The target was a phage tail assembly protein from Morganella, or possibly one domain of it. The site lay across several helices and their adjoining loops, where aromatic and aliphatic side chains mixed with polar and acidic ones.

Target sequence: MSIVKFKSPVSLKNGKKITEITITEAMRQAGTLRGLKMWEVATGDVNSMITLLPRVTQPRLSEQEITEMPVECFYQLINEVALFLAPSAPDDETREPAE

Starting binder, a helical miniprotein of 64 residues: SPRAEAVYASARRFIEILRTELRKSRDPRKVARAKTFVRRVYVPNAGGNKRIEELIREALRILQ

This is the structural model for those sequences.
């Protein structure tokens, strides 16, 4: 799983503000992308993210919370989702590491 | 850094997706959205990393 630390607080419907959220390992399951097109997910289509993020966030985000969050925080989530697009390598040192 | 490596790997996968999808259909709206995504997500997260910057340039070349 992967933790996103928001640059600005995000308000939940219950009035609570959070400064971090978890993208769960459900993101790596093919079924999580059911009904979504890879292109839309890979390019951050807002409607696709509204469908996807509730499936993969803890605490679970609602559509309203996603549409009302600061744009910067929304892009932090999209960026983290994009990182899950890469194949998970068991040993990062066998990939071309930063020099 | 582990973050830079993750961004790099993500950008490589993104390029694979671009090539696959644009071979099927080169819709100008899809191209424009992908350009916007690169500029809003990958460019700010390059962090001066030259390898990531090269992948960004490659993505934009594909999207021309």
């Amino acid at each position: 799983m992967s933790i996103v630390k928001f640059k600005s607080p995000v308000s939940l419907k219950n009035g609570k503000k959070i400064t971090e959220i978890t993208i769960t390992e459900a993101m790596r399951q093919a079924g999580t992308l059911r009904g979504l097109k890879m292109w839309e997910v890979a390019t951050g289509d807002v409607n696709s993210m509204i469908t996807l993020l509730p499936r993969v966030t803890q605490p679970r985000l609602s559509e309203q919370e996603i549409t009302e969050m600061p744009v910067e925080c929304f892009y932090q989530l999209i960026n983290e989702v994009a990182l899950f697009l890469a194949p998970s390598a068991p040993d990062d040192e066998t990939r071309e590491p930063a020099e | 850094s582990p973050r830079a490596e993750a961004v790099y790997a993500s950008a490589r996968r993104f390029i694979e997706i671009l090539r696959t999808e644009l071979r099927k259909s080169r819709d100008p709206r899809k191209v424009a959205r992908a350009k916007t995504f690169v500029r809003r997500v990958y460019v700010p997260n390059a962090g001066g990393n030259k390898r990531i910057e090269e992948l960004i340039r490659e993505a934009l070349r594909i999207l021309q």

All structures and binding outcomes here were predicted by computer rather than measured, with designs compared by a model's interface score. Each variant was made from the reference, the best design up to that point, and judged against it. Substitutions were always in the binder. The starting design, which could not be placed reliably on the target, was the first reference.

Valine in place of Ile17, proline in place of Arg33 and tyrosine in place of Phe37 gave a poorer predicted binder. Neither design had a dependable pose, so contacts could not explain the result. Proline lacks a backbone amide hydrogen and may have disturbed the binder's second helix.

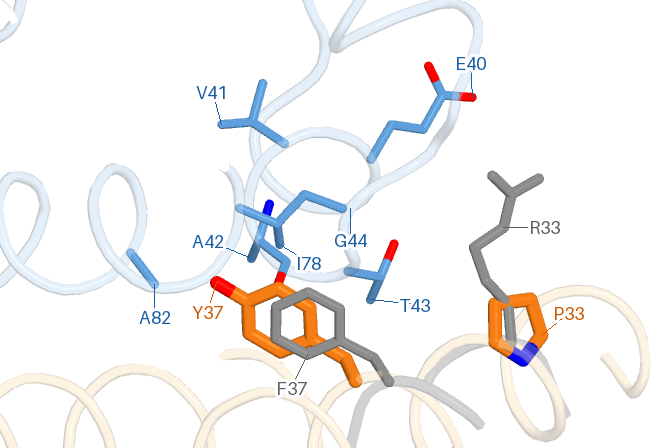
Tyrosine in place of Phe37 and proline in place of Arg33, with old side chains gray, new ones orange and target residues, including Glu40, Thr43 and Ile78, blue. Each close-up shows one of several predicted models, with close polar atoms joined by dashes; the text goes by what most predictions agree on, which may be fewer bonds.

With glutamate in place of Arg13 and valine in place of Tyr42, computed binding went down. One substitution reversed a charge on the first helix and the other removed an aromatic ring from the second. The placement remained uncertain, so neither could be tied to a target contact.

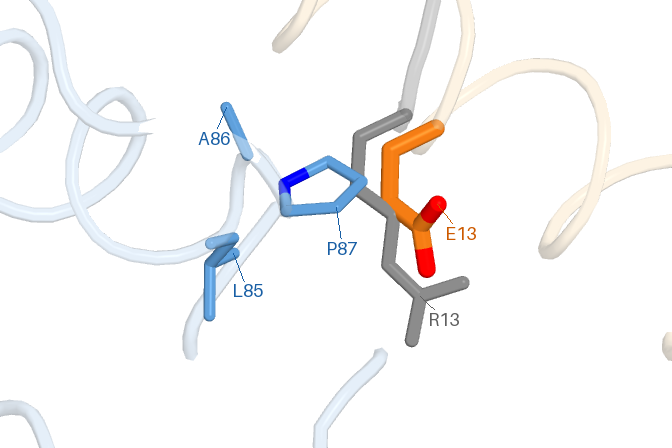
Glutamate in place of Arg13, beside target Leu85, Ala86 and Pro87.

Methionine in place of Ile17 and leucine in place of Phe37 left predicted affinity about the same. Both changed the shape of a side chain while keeping it hydrophobic, and no trustworthy pose emerged. The starting design remained the reference.

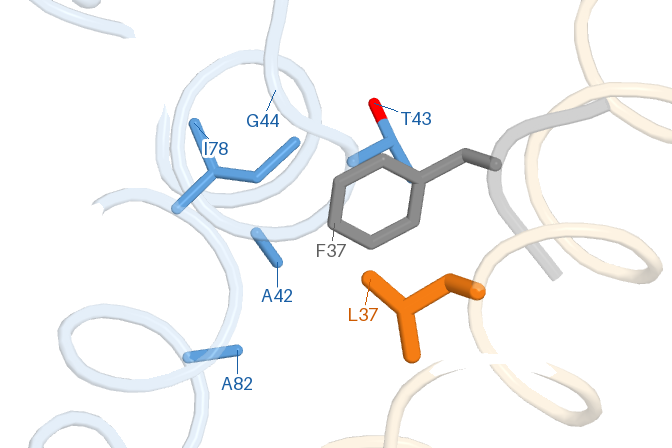
Leucine in place of Phe37, near target Ala42, Thr43 and Ile78.

A variant with valine in place of Arg13, proline in place of Arg40 and methionine in place of Arg51 was inferior by the score. It removed a positive charge from each helix, which may have been unhelpful near an acidic target, and put a proline within the second. With no settled pose, either explanation was conjecture.

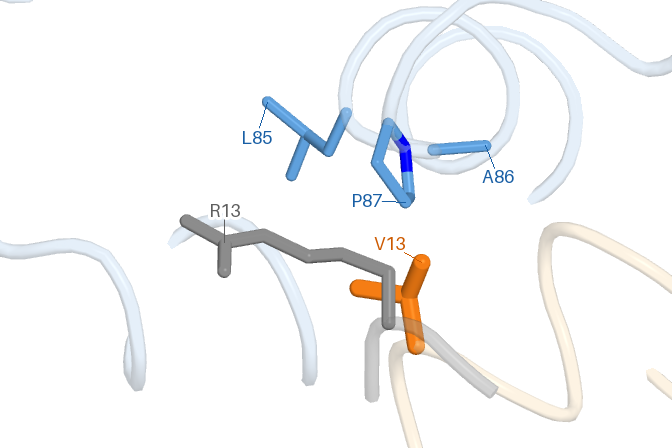
Valine in place of Arg13, with target Leu85, Ala86 and Pro87.

Isoleucine in place of Glu5 and tryptophan in place of Arg13 made little difference to computed binding. Trading charges for hydrophobic bulk along the first helix still left the binder without a well-defined position, and the pair was not kept.

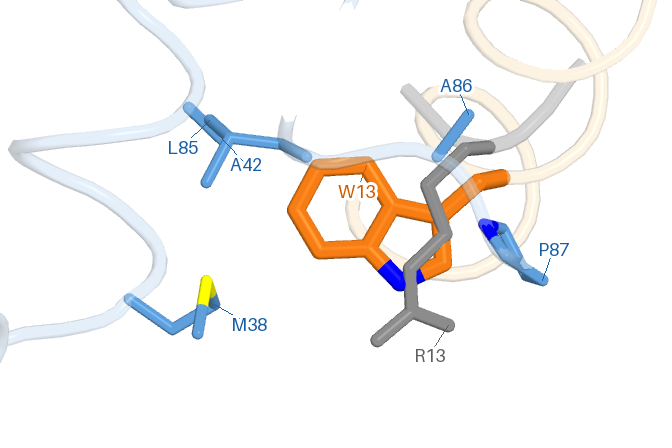
Tryptophan in place of Arg13, near target Met38, Ala42, Leu85 and Pro87.

With proline in place of Asp27 and isoleucine in place of Phe37, predicted affinity rose. The binder now had a credible pose, in which Ile37 on its second helix rested against target Thr43. A branched aliphatic side chain can fit well against threonine's methyl group. Binder Pro27 made no lasting contact with the target, but it sat in a loop, which proline can stiffen. Either substitution could have been responsible, and both entered the new reference.

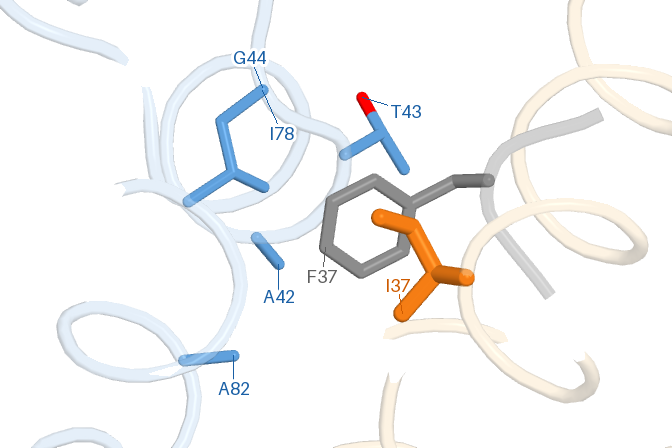
Isoleucine in place of Phe37, with target Ala42, Thr43 and Ile78.

Lysine in place of Glu5, tyrosine in place of Leu18 and serine in place of Val41 sent computed binding sharply down. In the reference, these binder residues had lain against target Arg95, Trp39 and Asn79, respectively. The variant could no longer be placed reliably. Lysine might have been repelled by the arginine, tyrosine might have crowded the tryptophan, and serine offered less packing surface than valine.

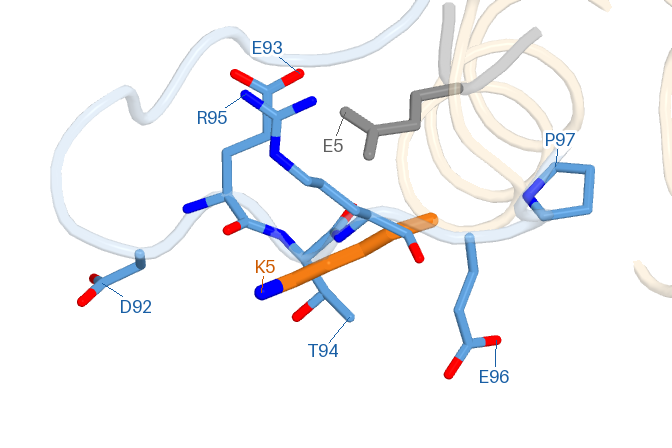
Lysine in place of Glu5, overlaid on the reference pose near target Glu93, Arg95 and Glu96.

Arginine in place of Tyr8 and leucine in place of Phe14 were expected to reduce affinity. Binder Tyr8 had only grazed target Glu96, and the arginine found no steady partner in this variant. Binder Phe14 had sat against target Ala42, which leucine hardly reached. Alanine's small side chain leaves room for a broad ring, so looser packing there was a plausible cause.

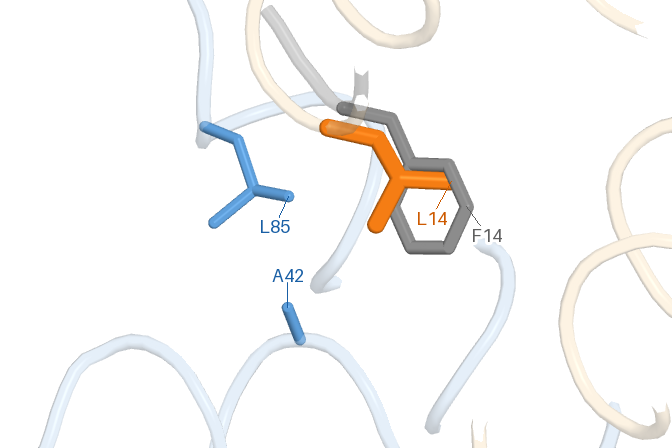
Leucine in place of Phe14, beside target Ala42 and Leu85.

Phenylalanine in place of Ile17, together with valine in place of Arg51, produced a far poorer predicted binder. Binder Ile17 had nestled against target Met38 and Trp39, while Arg51 on the binder's third helix had formed a salt bridge with target Glu96. The variant's pose was unresolved. A rigid ring may have fitted badly where isoleucine had been, and valine could not supply the charge pairing.

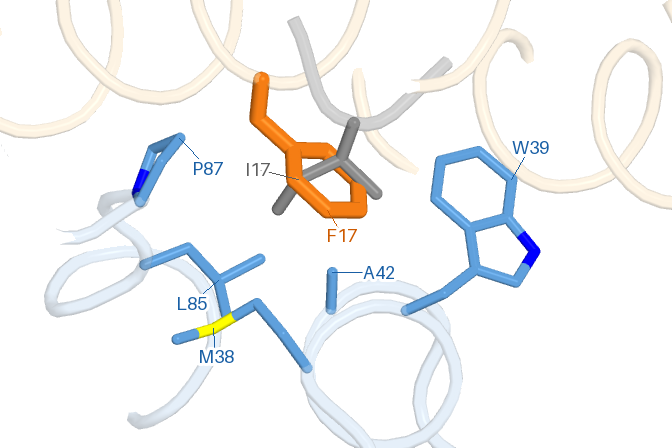
Phenylalanine in place of Ile17, near target Met38, Trp39 and Ala42.

With isoleucine in place of Phe14 and serine in place of Val41, predicted affinity fell steeply. The original residues had packed against target Ala42 and Asn79, respectively, and the variant had no dependable pose. Shrinking side chains on both the first and second helices probably left too little surface to seat the binder, although their separate effects were unknown.

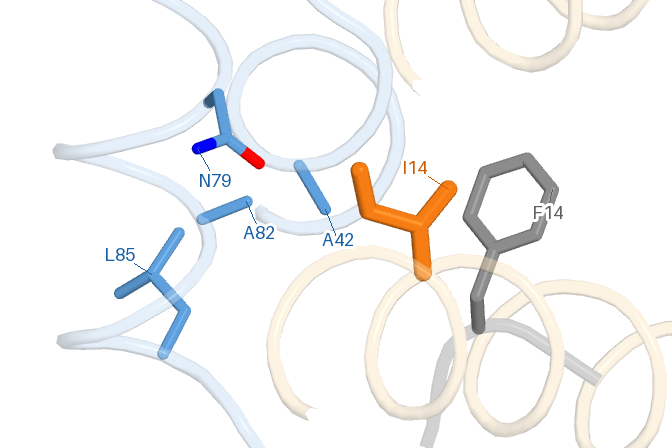
Isoleucine in place of Phe14, with target Ala42, Asn79, Ala82 and Leu85.

A variant with methionine in place of Val7, isoleucine in place of Leu18 and tyrosine in place of Arg39 was superior by the score. Binder Met7 kept valine's contact with target Leu83, and Ile18 kept leucine's contact with target Trp39. Binder position 39 had no steady target partner before or after. Elsewhere, binder Ile17 gained packing against target Ala42, while binder Ser10 lost its packing against target Leu83. The benefit may have come from refining an existing hydrophobic fit, but no single substitution could be credited. All three were carried forward.

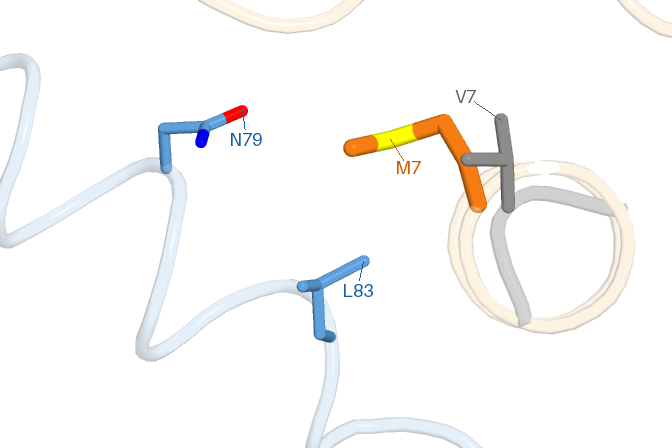
Methionine in place of Val7, beside target Asn79 and Leu83.

Phenylalanine in place of Glu21 and tyrosine in place of Arg40 drove computed binding far down. The new rings met the same target residues as before, Trp39 and Tyr75, respectively. Binder Leu22 also reached target Trp39, and binder Arg33 gained packing against target Thr43 and a hydrogen bond to the backbone of target Gly44. These contacts did not explain the loss, a reminder that added contacts need not improve a prediction.

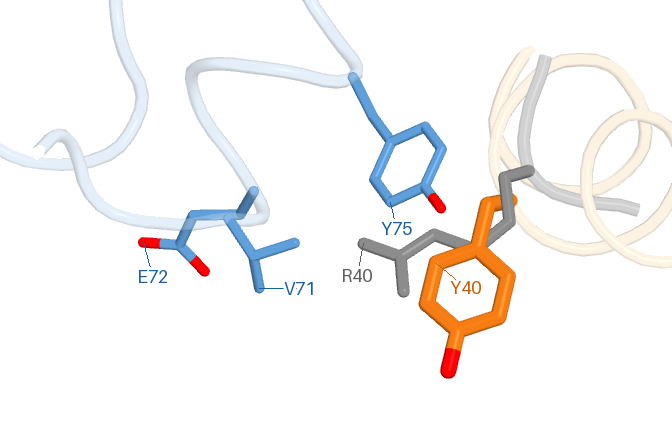
Tyrosine in place of Arg40, near target Val71, Glu72 and Tyr75.

Tryptophan in place of Phe14 and aspartate in place of Val41 were expected to reduce affinity greatly. The reference's packing against target Ala42 and Asn79 gave way to an uncertain placement. Tryptophan may have been too large for the space phenylalanine filled, and aspartate would have brought a charge into a packed position, where shedding water is costly.

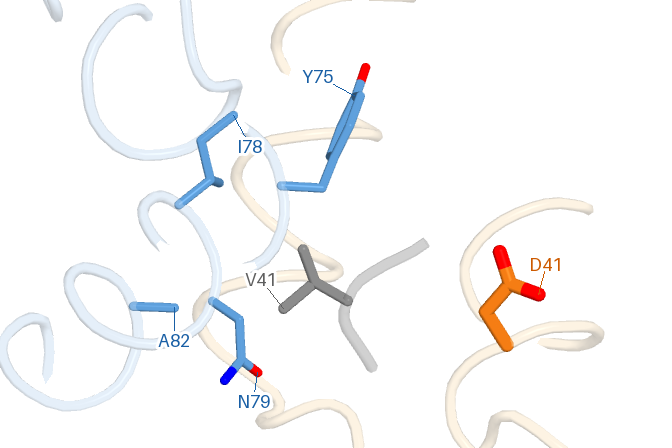
Aspartate in place of Val41, overlaid on the reference pose near target Tyr75, Ile78, Asn79 and Ala82.

With tryptophan in place of Ala6 and phenylalanine in place of Ala9, the design was markedly inferior by the score. These first-helix alanines had only brushed target Leu83 and Ala86, respectively, and the rings made fuller contact with the same partners. That alone did not account for the result, though such bulk may have been hard to accommodate.

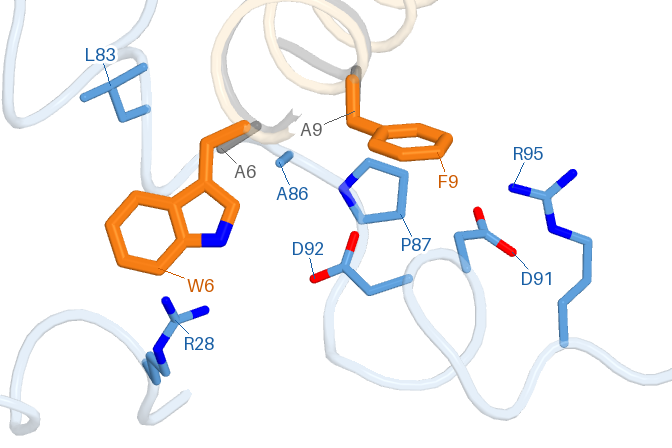
Tryptophan in place of Ala6 and phenylalanine in place of Ala9, with target Leu83, Ala86 and Pro87.

Arginine in place of Glu5 and leucine in place of Val41 yielded a much poorer predicted binder. Binder position 5 had no consistent target contact in either this reference or the variant. Leucine still met target Asn79, but the binder shifted, and its Asn45 lost a hydrogen bond to that residue. The longer side chain may have nudged the second helix out of position.

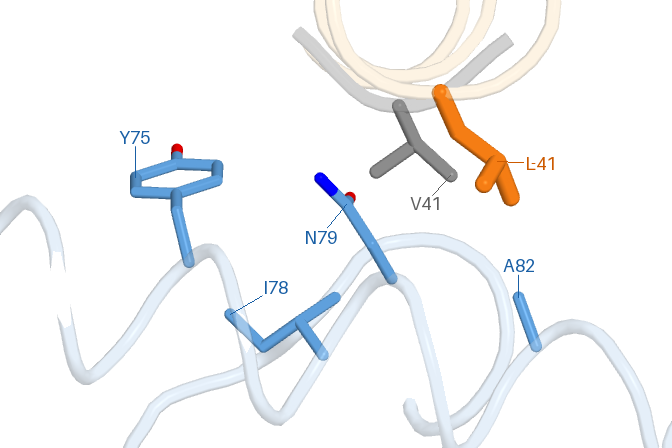
Leucine in place of Val41, beside target Tyr75, Ile78 and Asn79.

With proline in place of Arg12 and phenylalanine in place of Tyr42, predicted affinity fell a long way. Binder Arg12 had formed a salt bridge with target Glu93, and binder Tyr42 had lightly touched target Ala82 and Leu85. No reliable pose remained. Proline removed the charge and probably distorted the first helix, though the missing tyrosine hydroxyl could also have mattered.

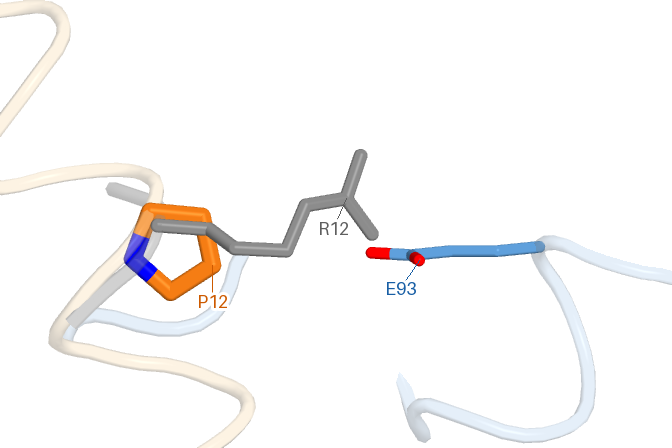
Proline in place of Arg12, overlaid on the reference pose beside target Glu93.

With arginine in place of Tyr8 and lysine in place of Arg40, predicted affinity rose sharply. Binder Tyr8 had lacked a steady partner in this reference, whereas arginine formed a salt bridge with Asp92 in the target's acidic loop. Lysine preserved the packing against target Tyr75. Binder Met7 and Ile37 gained contacts with target Asn79 and Tyr75, respectively, and binder Arg33 paired with target Glu40. Hydrogen bonds from binder Ser10 to the backbone of target Ala82, and from binder Asn45 to target Asn79, were lost.

Better charge pairing was a likely contributor. Arginine at position 8 had earlier appeared in a poorer predicted binder, alongside leucine at position 14, so its value may have depended on the surrounding residues. Both substitutions were kept.

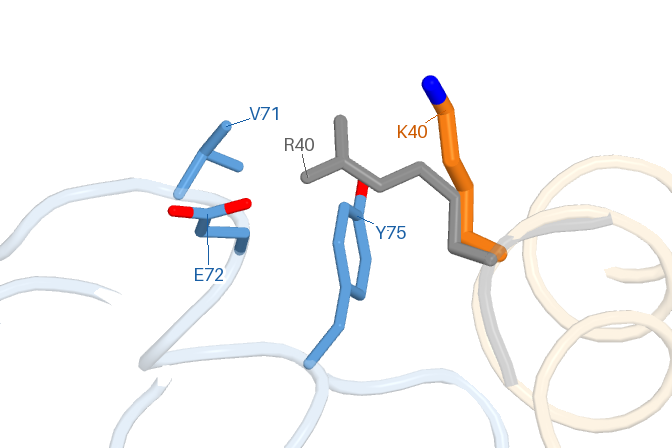
Lysine in place of Arg40, near target Val71, Glu72 and Tyr75.

That variant was the best overall, with a confidently modelled interface and far better computed binding than the start. It carried the new residues Met7, Arg8, Ile18, Pro27, Ile37, Tyr39 and Lys40.

Final sequence: SPRAEAMRASARRFIEIIRTELRKSRPPRKVARAKTIVYKVYVPNAGGNKRIEELIREALRILQ

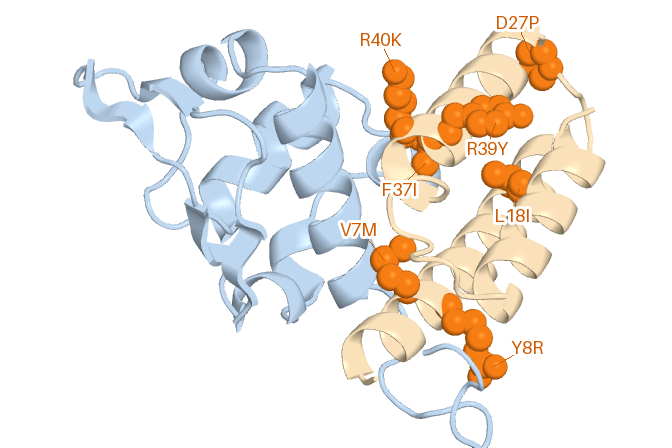
The final complex, with the target pale blue, the binder pale orange and side chains that differ from the start as orange spheres.

The predictions favored a closely fitted hydrophobic face on the binder's first two helices. On the first, this meant phenylalanine at position 14 against target Ala42, isoleucines at 17 and 18 against target Trp39, and flexible methionine at 7 against target Asn79 and Leu83. On the second, it meant compact branched residues: isoleucine at 37 against target Thr43, Tyr75 and Ile78, and valine at 41 against target Tyr75 and Asn79. The long chain of binder Lys40 also lay against that tyrosine.

Around this face, the predictions favored positive side chains that could reach the target's acids. Binder Arg3 paired with target Glu80, Arg33 with target Glu40 and Asp45, and Arg8 and Arg51 with target Asp92.

They disfavored variants that put proline within a helix, replaced binder Phe14 or Val41, or added aromatic bulk at binder positions 6, 9, 17, 18, 21 or 40. Because substitutions always came in groups, these preferences applied more securely to the combinations than to any one residue.